Scientist: The target is an SRPBCC domain-containing protein, with this sequence: MTTTTSNSNAEQTRELVITRTFDAPRNLVYKAWTDPAQLAKWFGPNQFTIPVCELDVRPGGAILIHIMGPEGDVYPMKGEFQEVEPPERLVFTSAAYASVDGPLLLEDRTTVTLAEDNGKTTLTMHAVVTKATPGAEGALAGMEQGWNETLDKLADHLAKI

The starting design is a 75-residue minibinder: LVKIEDIKKMNREERKQTLKRMYALSRPMAMFGGGDFFEQLKEEVLASGNEDYIKTQESLEPIYAEVVKEAEAAQ

Computed backbone of the complex, before any changes:
């Protein structure tokens, strides 16, 4: 007689893959991701701004981004580059906080790859949630929506440069 | 994060400002796998079985709808 409870403690792995093609050469897309002045113009969901964007683009280099909402609240994101392979690959971690002095909410690991064909760039983004404070977990659809808004802003940014 | 018992002590304007902050926080956090914090609060309240907290949560629904509508109109 077997009394196996099949509710394993396996964590739900929350991950997202998005593939987008941009009408821009790869070196410009790579620069939009790695130049803090450029990233600050397009990163984040609609109505949010980036008053602080500091990137040390090398393996082990620090990432510090402040995302500011329309009411003026600041949500820090701190991270670290794991891999930097210009102009085609970035891997970084990030940790998102509720406020400047507030608690950690989420950690993730993001891989961005860029492949160029005929002057256009196909970006593949693979994001994996590696830690979520209990109660802070969200639906994959929300993650996808937020990233699609952000990548739409990247497309708009690339069209202007 | 704010709890329902703290919200219960607030007047309507304080509740609306609290909900505005929840809405605003939920948006950038979604990119990193975070949830809608208002829905998370609702789930916690319902799971508690506390009738007073459930009534408070129900009274927040129309205020949150105002918050969302106003935020969408400002875009």
């Amino acid at each position: 007689m077997t009394t196996t409870t099949s509710n394993s403690n396996a964590e739900q792995t929350r991950e997202l893959v998005i593939t987008r093609t941009f009408d821009a050469p790869r070196n410009l897309v790579y620069k939009a991701w790695t130049d803090p002045a450029q990233l600050a113009k397009w990163f984040g969901p609609n109505q949010f701004t980036i008053p602080v964007c500091e990137l040390d683009v090398r393996p082990g280099g620090a990432i510090l981004i402040h995302i500011m909402g329309p009411e003026g609240d600041v949500y820090p994101m701190k991270g670290e580059f794991q891999e930097v392979e210009p102009p085609e690959r970035l891997v970084f971690t990030s940790a998102a906080y509720a406020s400047v002095d507030g608690p950690l909410l989420l950690e993730d690991r993001t891989t961005v790859t860029l492949a160029e064909d005929n002057g256009k760039t196909t970006l593949t983004m693979h994001a994996v949630v590696t830690k979520a404070t209990p109660g802070a977990e969200g639906a994959l659809a929300g993650m996808e929506q937020g990233w699609n808004e952000t990548l739409d802003k990247l497309a708009d940014h690339l069209a202007k440069i | 994060l704010v709890k329902i018992e703290d919200i219960k002590k607030m007047n309507r304007e304080e509740r609306k400002q609290t909900l505005k902050r929840m809405y605003a926080l939920s948006r950038p956090m979604a990119m990193f796998g975070g949830g809608d914090f208002f829905e998370q609060l609702k789930e916690e309240v319902l799971a508690s079985g506390n009738e007073d907290y459930i009534k408070t949560q129900e009274s927040l629904e129309p205020i949150y709808a105002e918050v969302v509508k106003e935020a969408e109109a400002a875009q």

Where does it sit?

Colleague: Its second helix lies against a largely nonpolar site formed by the target's strands, loops and a helix. All structures and outcomes here come from computed predictions, rather than measurements of binding.

Scientist: I'll call the best design so far the template. The first candidate is F32I, in helix 2, where binder Phe32 touches target Phe43, Ile67 and Met77. Might it bind more poorly?

Colleague: Yes, poorer binding is expected. No reliable pose emerges, but a shorter, branched isoleucine may fail to fill the ring's space.

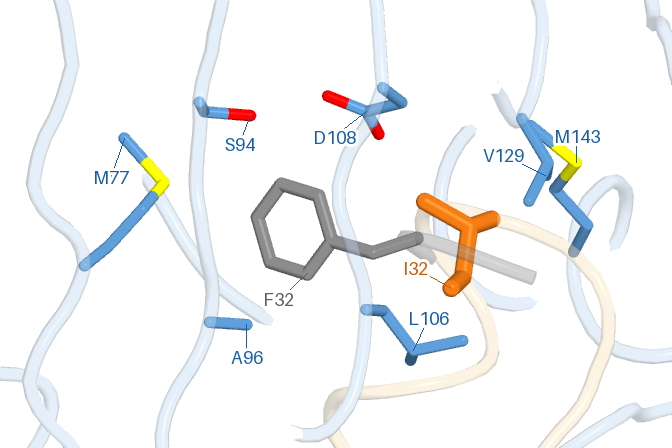
F32I overlaid on the earlier pose near target Met77, Leu106 and Met143, with the old side chain gray, the new orange and target residues blue. Throughout, dashed lines are the polar contacts of just the one model drawn; the text counts only contacts that most of the models share.

Scientist: Binder Ala30 rests on target Gly142, and binder Met31 on target Pro45, Gly146, Trp147 and Thr150. Could A30G/M31F give a tighter hold?

Colleague: No, a looser hold is predicted, with the binder's placement uncertain. Glycine may destabilize the helix, or a rigid ring may fit worse than flexible methionine.

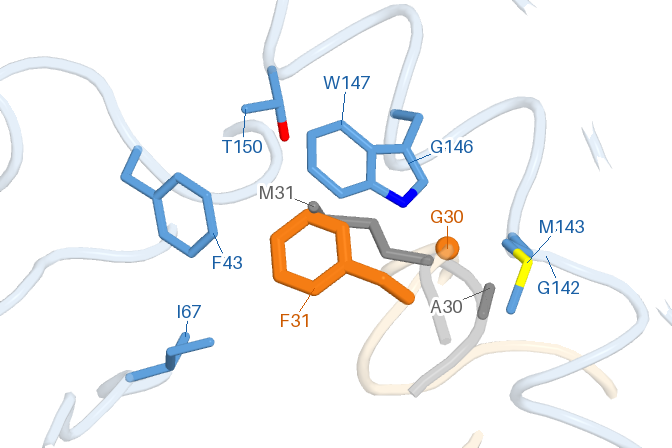
A30G/M31F near target Gly142, Gly146 and Trp147.

Scientist: Binder Leu25, also in helix 2, makes no consistent contact. Will the target be bound less tightly after L25M?

Colleague: No, far more tightly in the prediction, making this the template. Met25 meets target Tyr75 and Ala98, probably because its unbranched chain reaches farther. Binder Phe32 trades target Phe43 for Ser94, while the binder's Gly33 backbone and Gln40 gain hydrogen bonds to target Arg14 and Thr133, respectively.

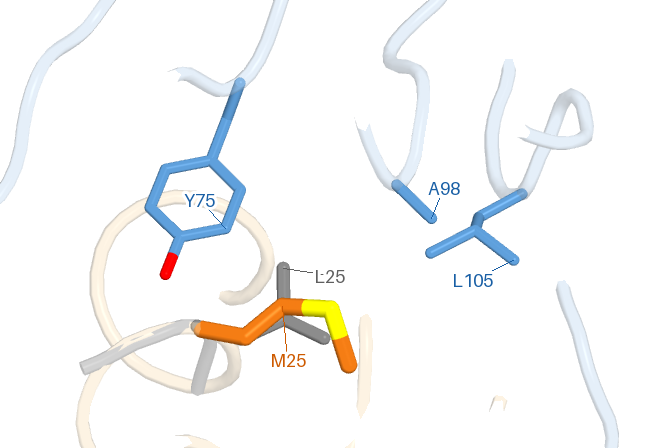
L25M near target Tyr75, Ala98 and Leu105.

Scientist: Binder Pro28, in helix 2, touches target Pro45, Phe48, Ile67 and Tyr75. In helix 4, binder Ala74's backbone hydrogen-bonds to target Gln47. Does P28L/A74N reduce affinity?

Colleague: No, predicted affinity rises greatly, and both changes enter the template. Leu28 keeps the same partners, while Asn74 only grazes target Gln47. Binder Gln17, Lys20 and Arg21 now engage target Glu71, though contacts with target Gly44 and Thr133 disappear. Proline lacks the amide hydrogen that helices use, so replacing it may settle helix 2, but neither change is tested alone.

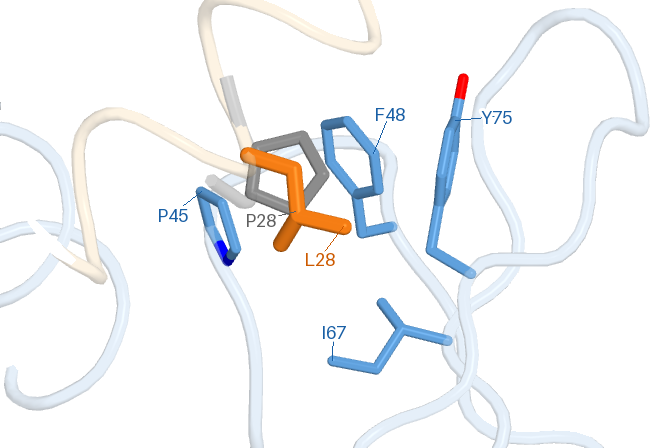
P28L among target Pro45, Phe48, Ile67 and Tyr75.

Scientist: Binder Thr18, in helix 2, has no regular target partner. True or false: with T18L, the binder no longer binds as well as the template.

Colleague: False; it should bind about as well, so Thr18 stays. Leucine finds no lasting contact either, so its extra nonpolar surface presumably goes unused.

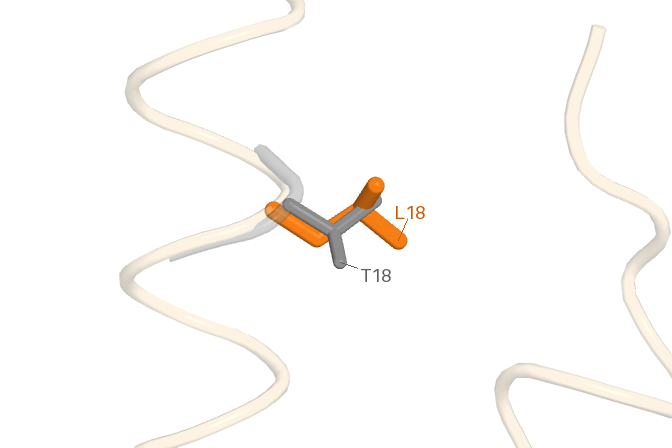
T18L, with no target residue close enough to draw.

Scientist: Binder Met29 touches target Tyr75, Ala96, Leu105 and Leu106; binder Phe32 sits among target Ile67, Met77, Ser94, Ala96, Leu106 and Asp108. Might M29I/F32Q bind more poorly?

Colleague: Yes, much poorer binding is expected. Ile29 keeps only the two leucines, and Gln32 merely brushes the pocket. A polar amide probably replaces a buried ring badly, though either change could contribute.

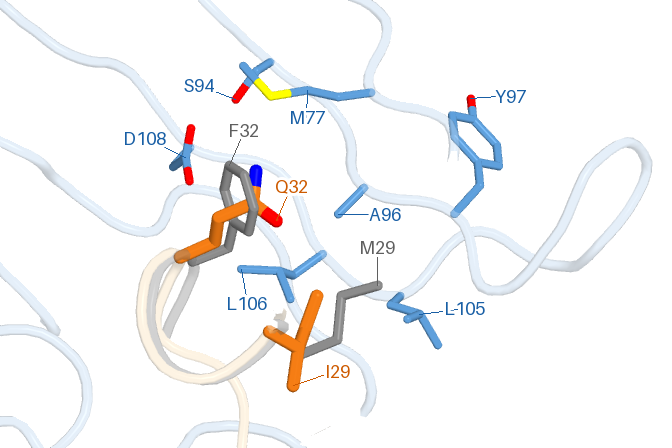
M29I/F32Q near target Met77, Ala96, Leu105 and Leu106.

Scientist: In helix 2, binder Ala24 touches target Pro70. Binder Met31 contacts target Phe43, Pro45, Gly146, Trp147 and Thr150, its backbone hydrogen-bonding to that tryptophan. Could A24K/M31Y tighten the hold?

Colleague: No, the modelled hold is far looser. Both replacements are larger and may crowd the interface, but there is no dependable pose to confirm that.

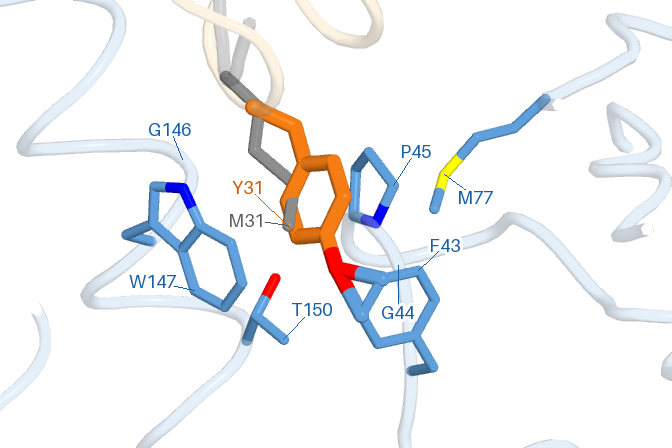
M31Y near target Phe43, Pro45 and Trp147.

Scientist: Binder Gly34, in the loop after helix 2, skims target Leu106, Ala136, Gly138 and Ala139. Binder Gln40, in helix 3, touches target Gly135 and hydrogen-bonds to its backbone. Will binding be less tight after G34T/Q40A?

Colleague: Yes, far less tight, by prediction. Thr34 presses against target Leu106 and Ala132, and Ala40 loses steady contact. Binder Phe32 gains target Phe43 but loses Ser94, Ala96 and Asp108. A bulkier loop may displace the ring, and the missing hydrogen bond could also matter.

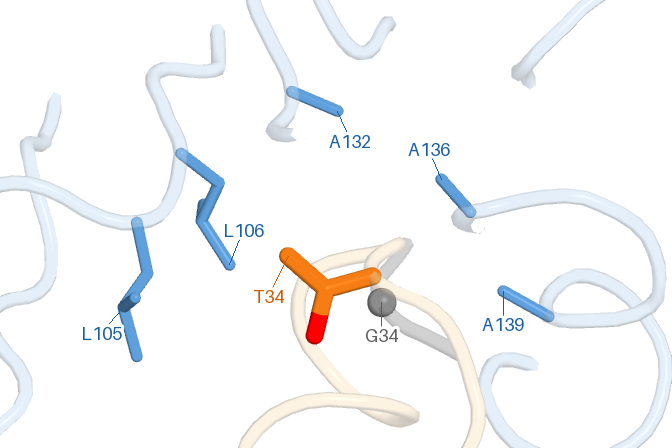
G34T near target Leu106, Ala132 and Ala136.

Scientist: In that loop, the backbones of binder Gly33 and Gly35 hydrogen-bond to target Arg14 and Ala136, respectively. Does G33V/G35W reduce affinity?

Colleague: Yes, computed affinity falls sharply. Val33 keeps its bond and adds target Leu106 and Val129, while Trp35 lies against target Thr133 and Ala136. However, binder Met29 loses target Tyr75, and binder Phe32 loses target Ile67 and Ser94. Glycines may permit a close turn that seats helix 2.

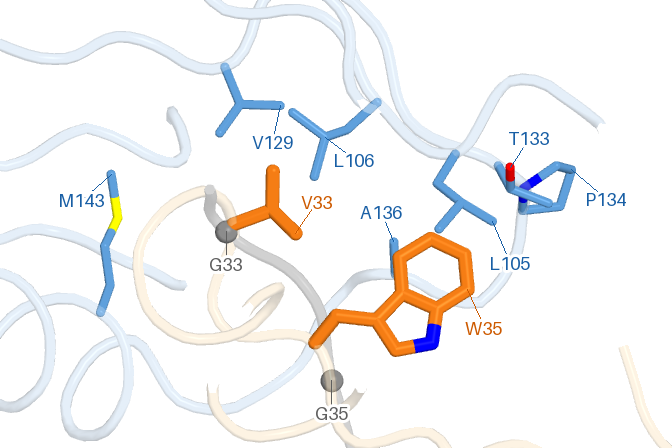
G33V/G35W near target Leu106, Val129, Thr133 and Ala136.

Scientist: Back in helix 2, binder Lys20 and Ala24 touch target Glu71 and Pro70, respectively. True or false: K20F/A24G binds less well than the template.

Colleague: True; it should bind far less well. Phe20 still touches target Glu71, Gly24 only grazes target Phe48 and Tyr75, and binder Gln17 loses its hydrogen bond. Removing a positive charge beside glutamate, weakening the helix with glycine, or both could be responsible.

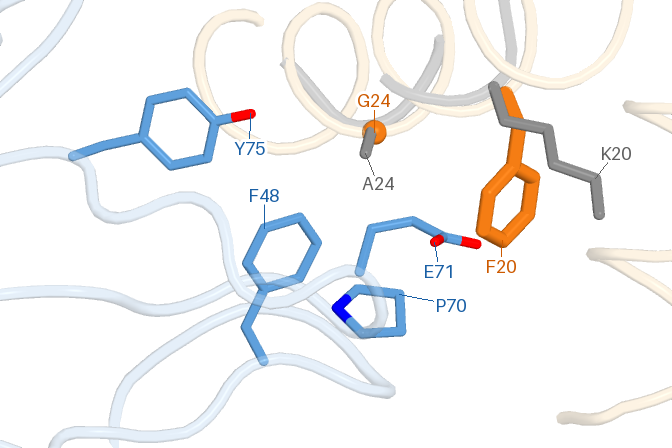
K20F/A24G near target Phe48, Pro70, Glu71 and Tyr75.

Scientist: Binder Met31 nestles by target Phe43, Trp147 and Thr150, while binder Asn74 brushes target Gln47. Might M31Y/N74K bind more poorly?

Colleague: Yes, far poorer binding is expected. Tyr31 keeps the backbone hydrogen bond but loses packing against those three residues, while Lys74's backbone bonds to target Gln47. Every candidate with a ring at position 31 has fared worse, suggesting a shape mismatch, although each carries another change.

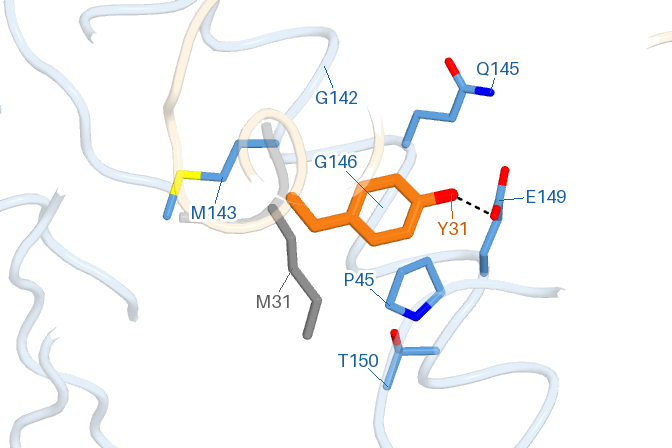
M31Y near target Pro45, Gly146 and Thr150.

Scientist: Binder Leu28 lies against target Pro45, Phe48, Ile67 and Tyr75. Could L28N give a tighter hold?

Colleague: No, the predicted hold stays similar, and Leu28 remains. Asn28 keeps all but Pro45, while nearby contacts rearrange. Since a polar residue serves equally, any earlier benefit here probably owes more to removing proline than to leucine's hydrophobicity.

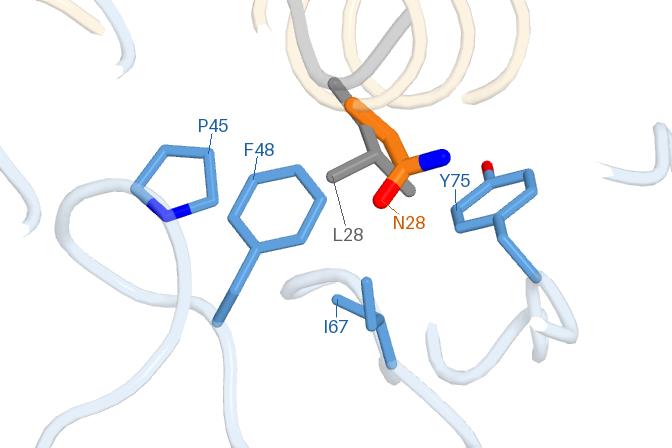
L28N among target Pro45, Phe48, Ile67 and Tyr75.

Scientist: Binder Gln17, in helix 2, hydrogen-bonds to target Glu71, and binder Gln40 to target Gly135. Will the target be bound less tightly after Q17K/Q40T?

Colleague: No, about equally tightly in the model, so the template stands. Thr40's hydroxyl can also donate a hydrogen bond, and that link survives. Lys17 has no stable partner, suggesting Gln17's bond is dispensable.

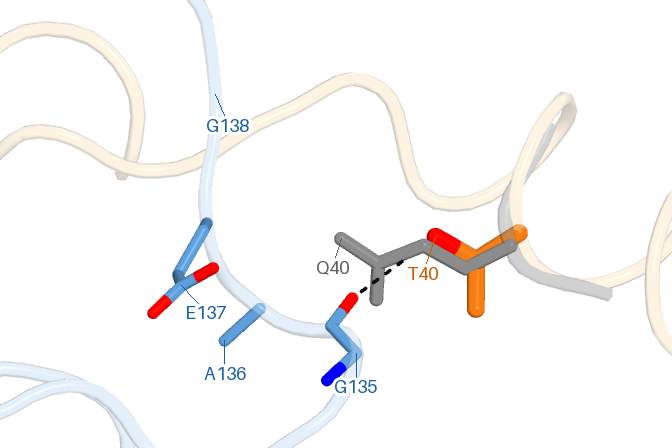
Q40T near target Gly135, Ala136 and Glu137.

Scientist: Binder Phe37, in helix 3, rests on target Leu105 and Ala136. Does F37Y reduce affinity?

Colleague: No, predicted affinity is about unchanged, and Phe37 stays. Tyr37 touches both only lightly, so close packing here may be of secondary importance.

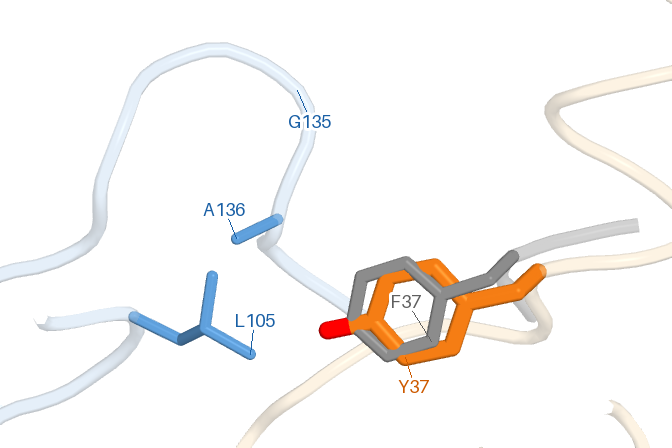
F37Y near target Leu105, Gly135 and Ala136.

Scientist: Binder Ala24 touches target Pro70; binder Ala30 touches target Gly142 and shares a backbone hydrogen bond with target Met143. True or false: A24S/A30P binds less well than the template.

Colleague: True, weaker binding is predicted. Ser24 meets target Phe48 and Tyr75 and hydrogen-bonds to Glu71, which binder Gln17 and Arg21 release. Pro30 keeps its packing but loses the backbone bond. Proline's missing amide hydrogen is a plausible cause, though serine may share responsibility.

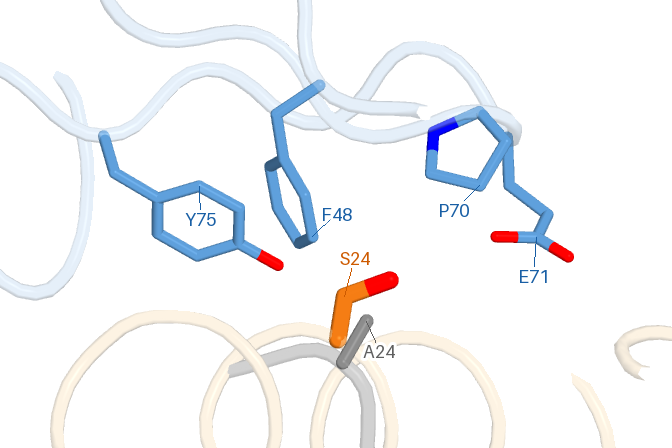
A24S near target Phe48, Pro70, Glu71 and Tyr75.

Scientist: Binder Arg27, in helix 2, hydrogen-bonds to the target's Gln47 and Asn46 backbone, touches its Phe48 and forms a salt bridge with its Glu149. Might R27Y bind more poorly?

Colleague: No; binding should be similar, and Arg27 stays. Tyr27 lies against target Pro45, Phe48 and Glu149 and hydrogen-bonds to Gln145 and Glu149. Its ring and hydroxyl apparently compensate for the salt bridge.

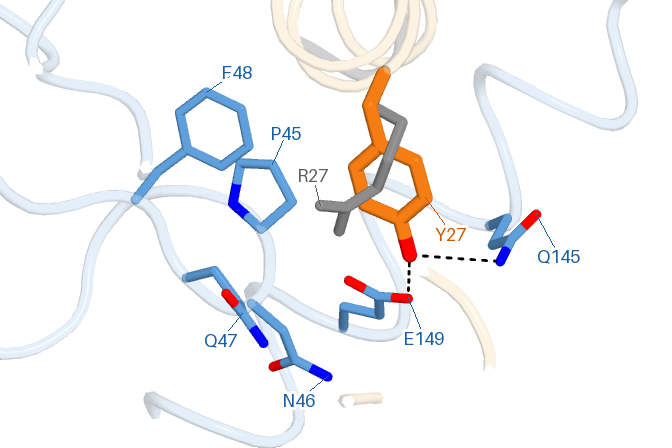
R27Y near target Pro45, Phe48, Gln145 and Glu149.

Scientist: Binder Lys20 and Arg21 touch target Glu71, and Arg21 forms a salt bridge with target Asp73. Could K20R/R21K tighten the hold?

Colleague: No, the computed hold stays similar, leaving the template unchanged. The contacts and salt bridge persist, probably because either long, positive side chain suits this acidic patch.

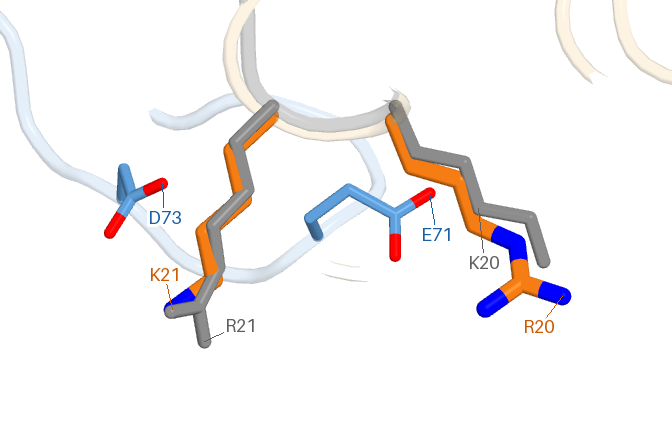
K20R/R21K beside target Glu71 and Asp73.

Scientist: Which design is best overall?

Colleague: L25M/P28L/A74N, predicted to bind far better than the start, with a confidently modelled interface: LVKIEDIKKMNREERKQTLKRMYAMSRLMAMFGGGDFFEQLKEEVLASGNEDYIKTQESLEPIYAEVVKEAEANQ

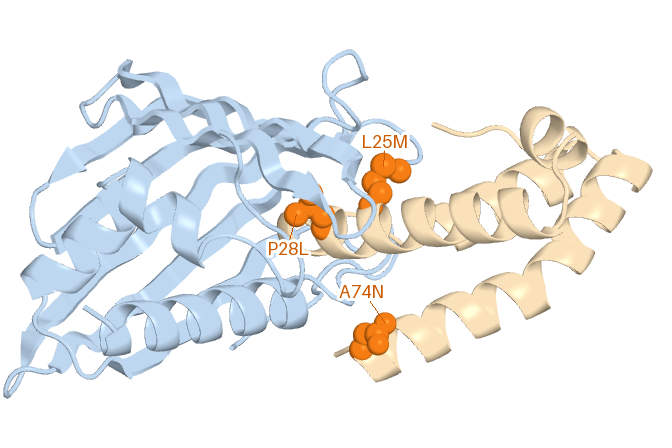
The final complex, with the target pale blue, the binder pale orange and the L25M/P28L/A74N side chains as orange spheres.

Scientist: What does this target want from a binder?

Colleague: The predictions favor a nonpolar face on binder helix 2: Met25 reaching target Tyr75 and Ala98, Met29 against target Leu105 and Leu106, flexible Met31 beside target Trp147, and aromatic Phe32 in the pocket around target Met77. Binder position 28 accepts leucine or asparagine, and seems better without proline.

Around that core, binder positions 20 and 21 take either lysine or arginine opposite the acidic patch, 27 takes arginine or tyrosine, 37 takes phenylalanine or tyrosine, and 40 keeps its hydrogen bond with glutamine or threonine.

The predictions disfavor isoleucine at binder position 32. Less certainly, because the evidence comes from paired changes, they favor keeping alanines at 24 and 30 and avoiding a ring at 31, glutamine at 32 and added bulk in the glycine loop at 33 to 35.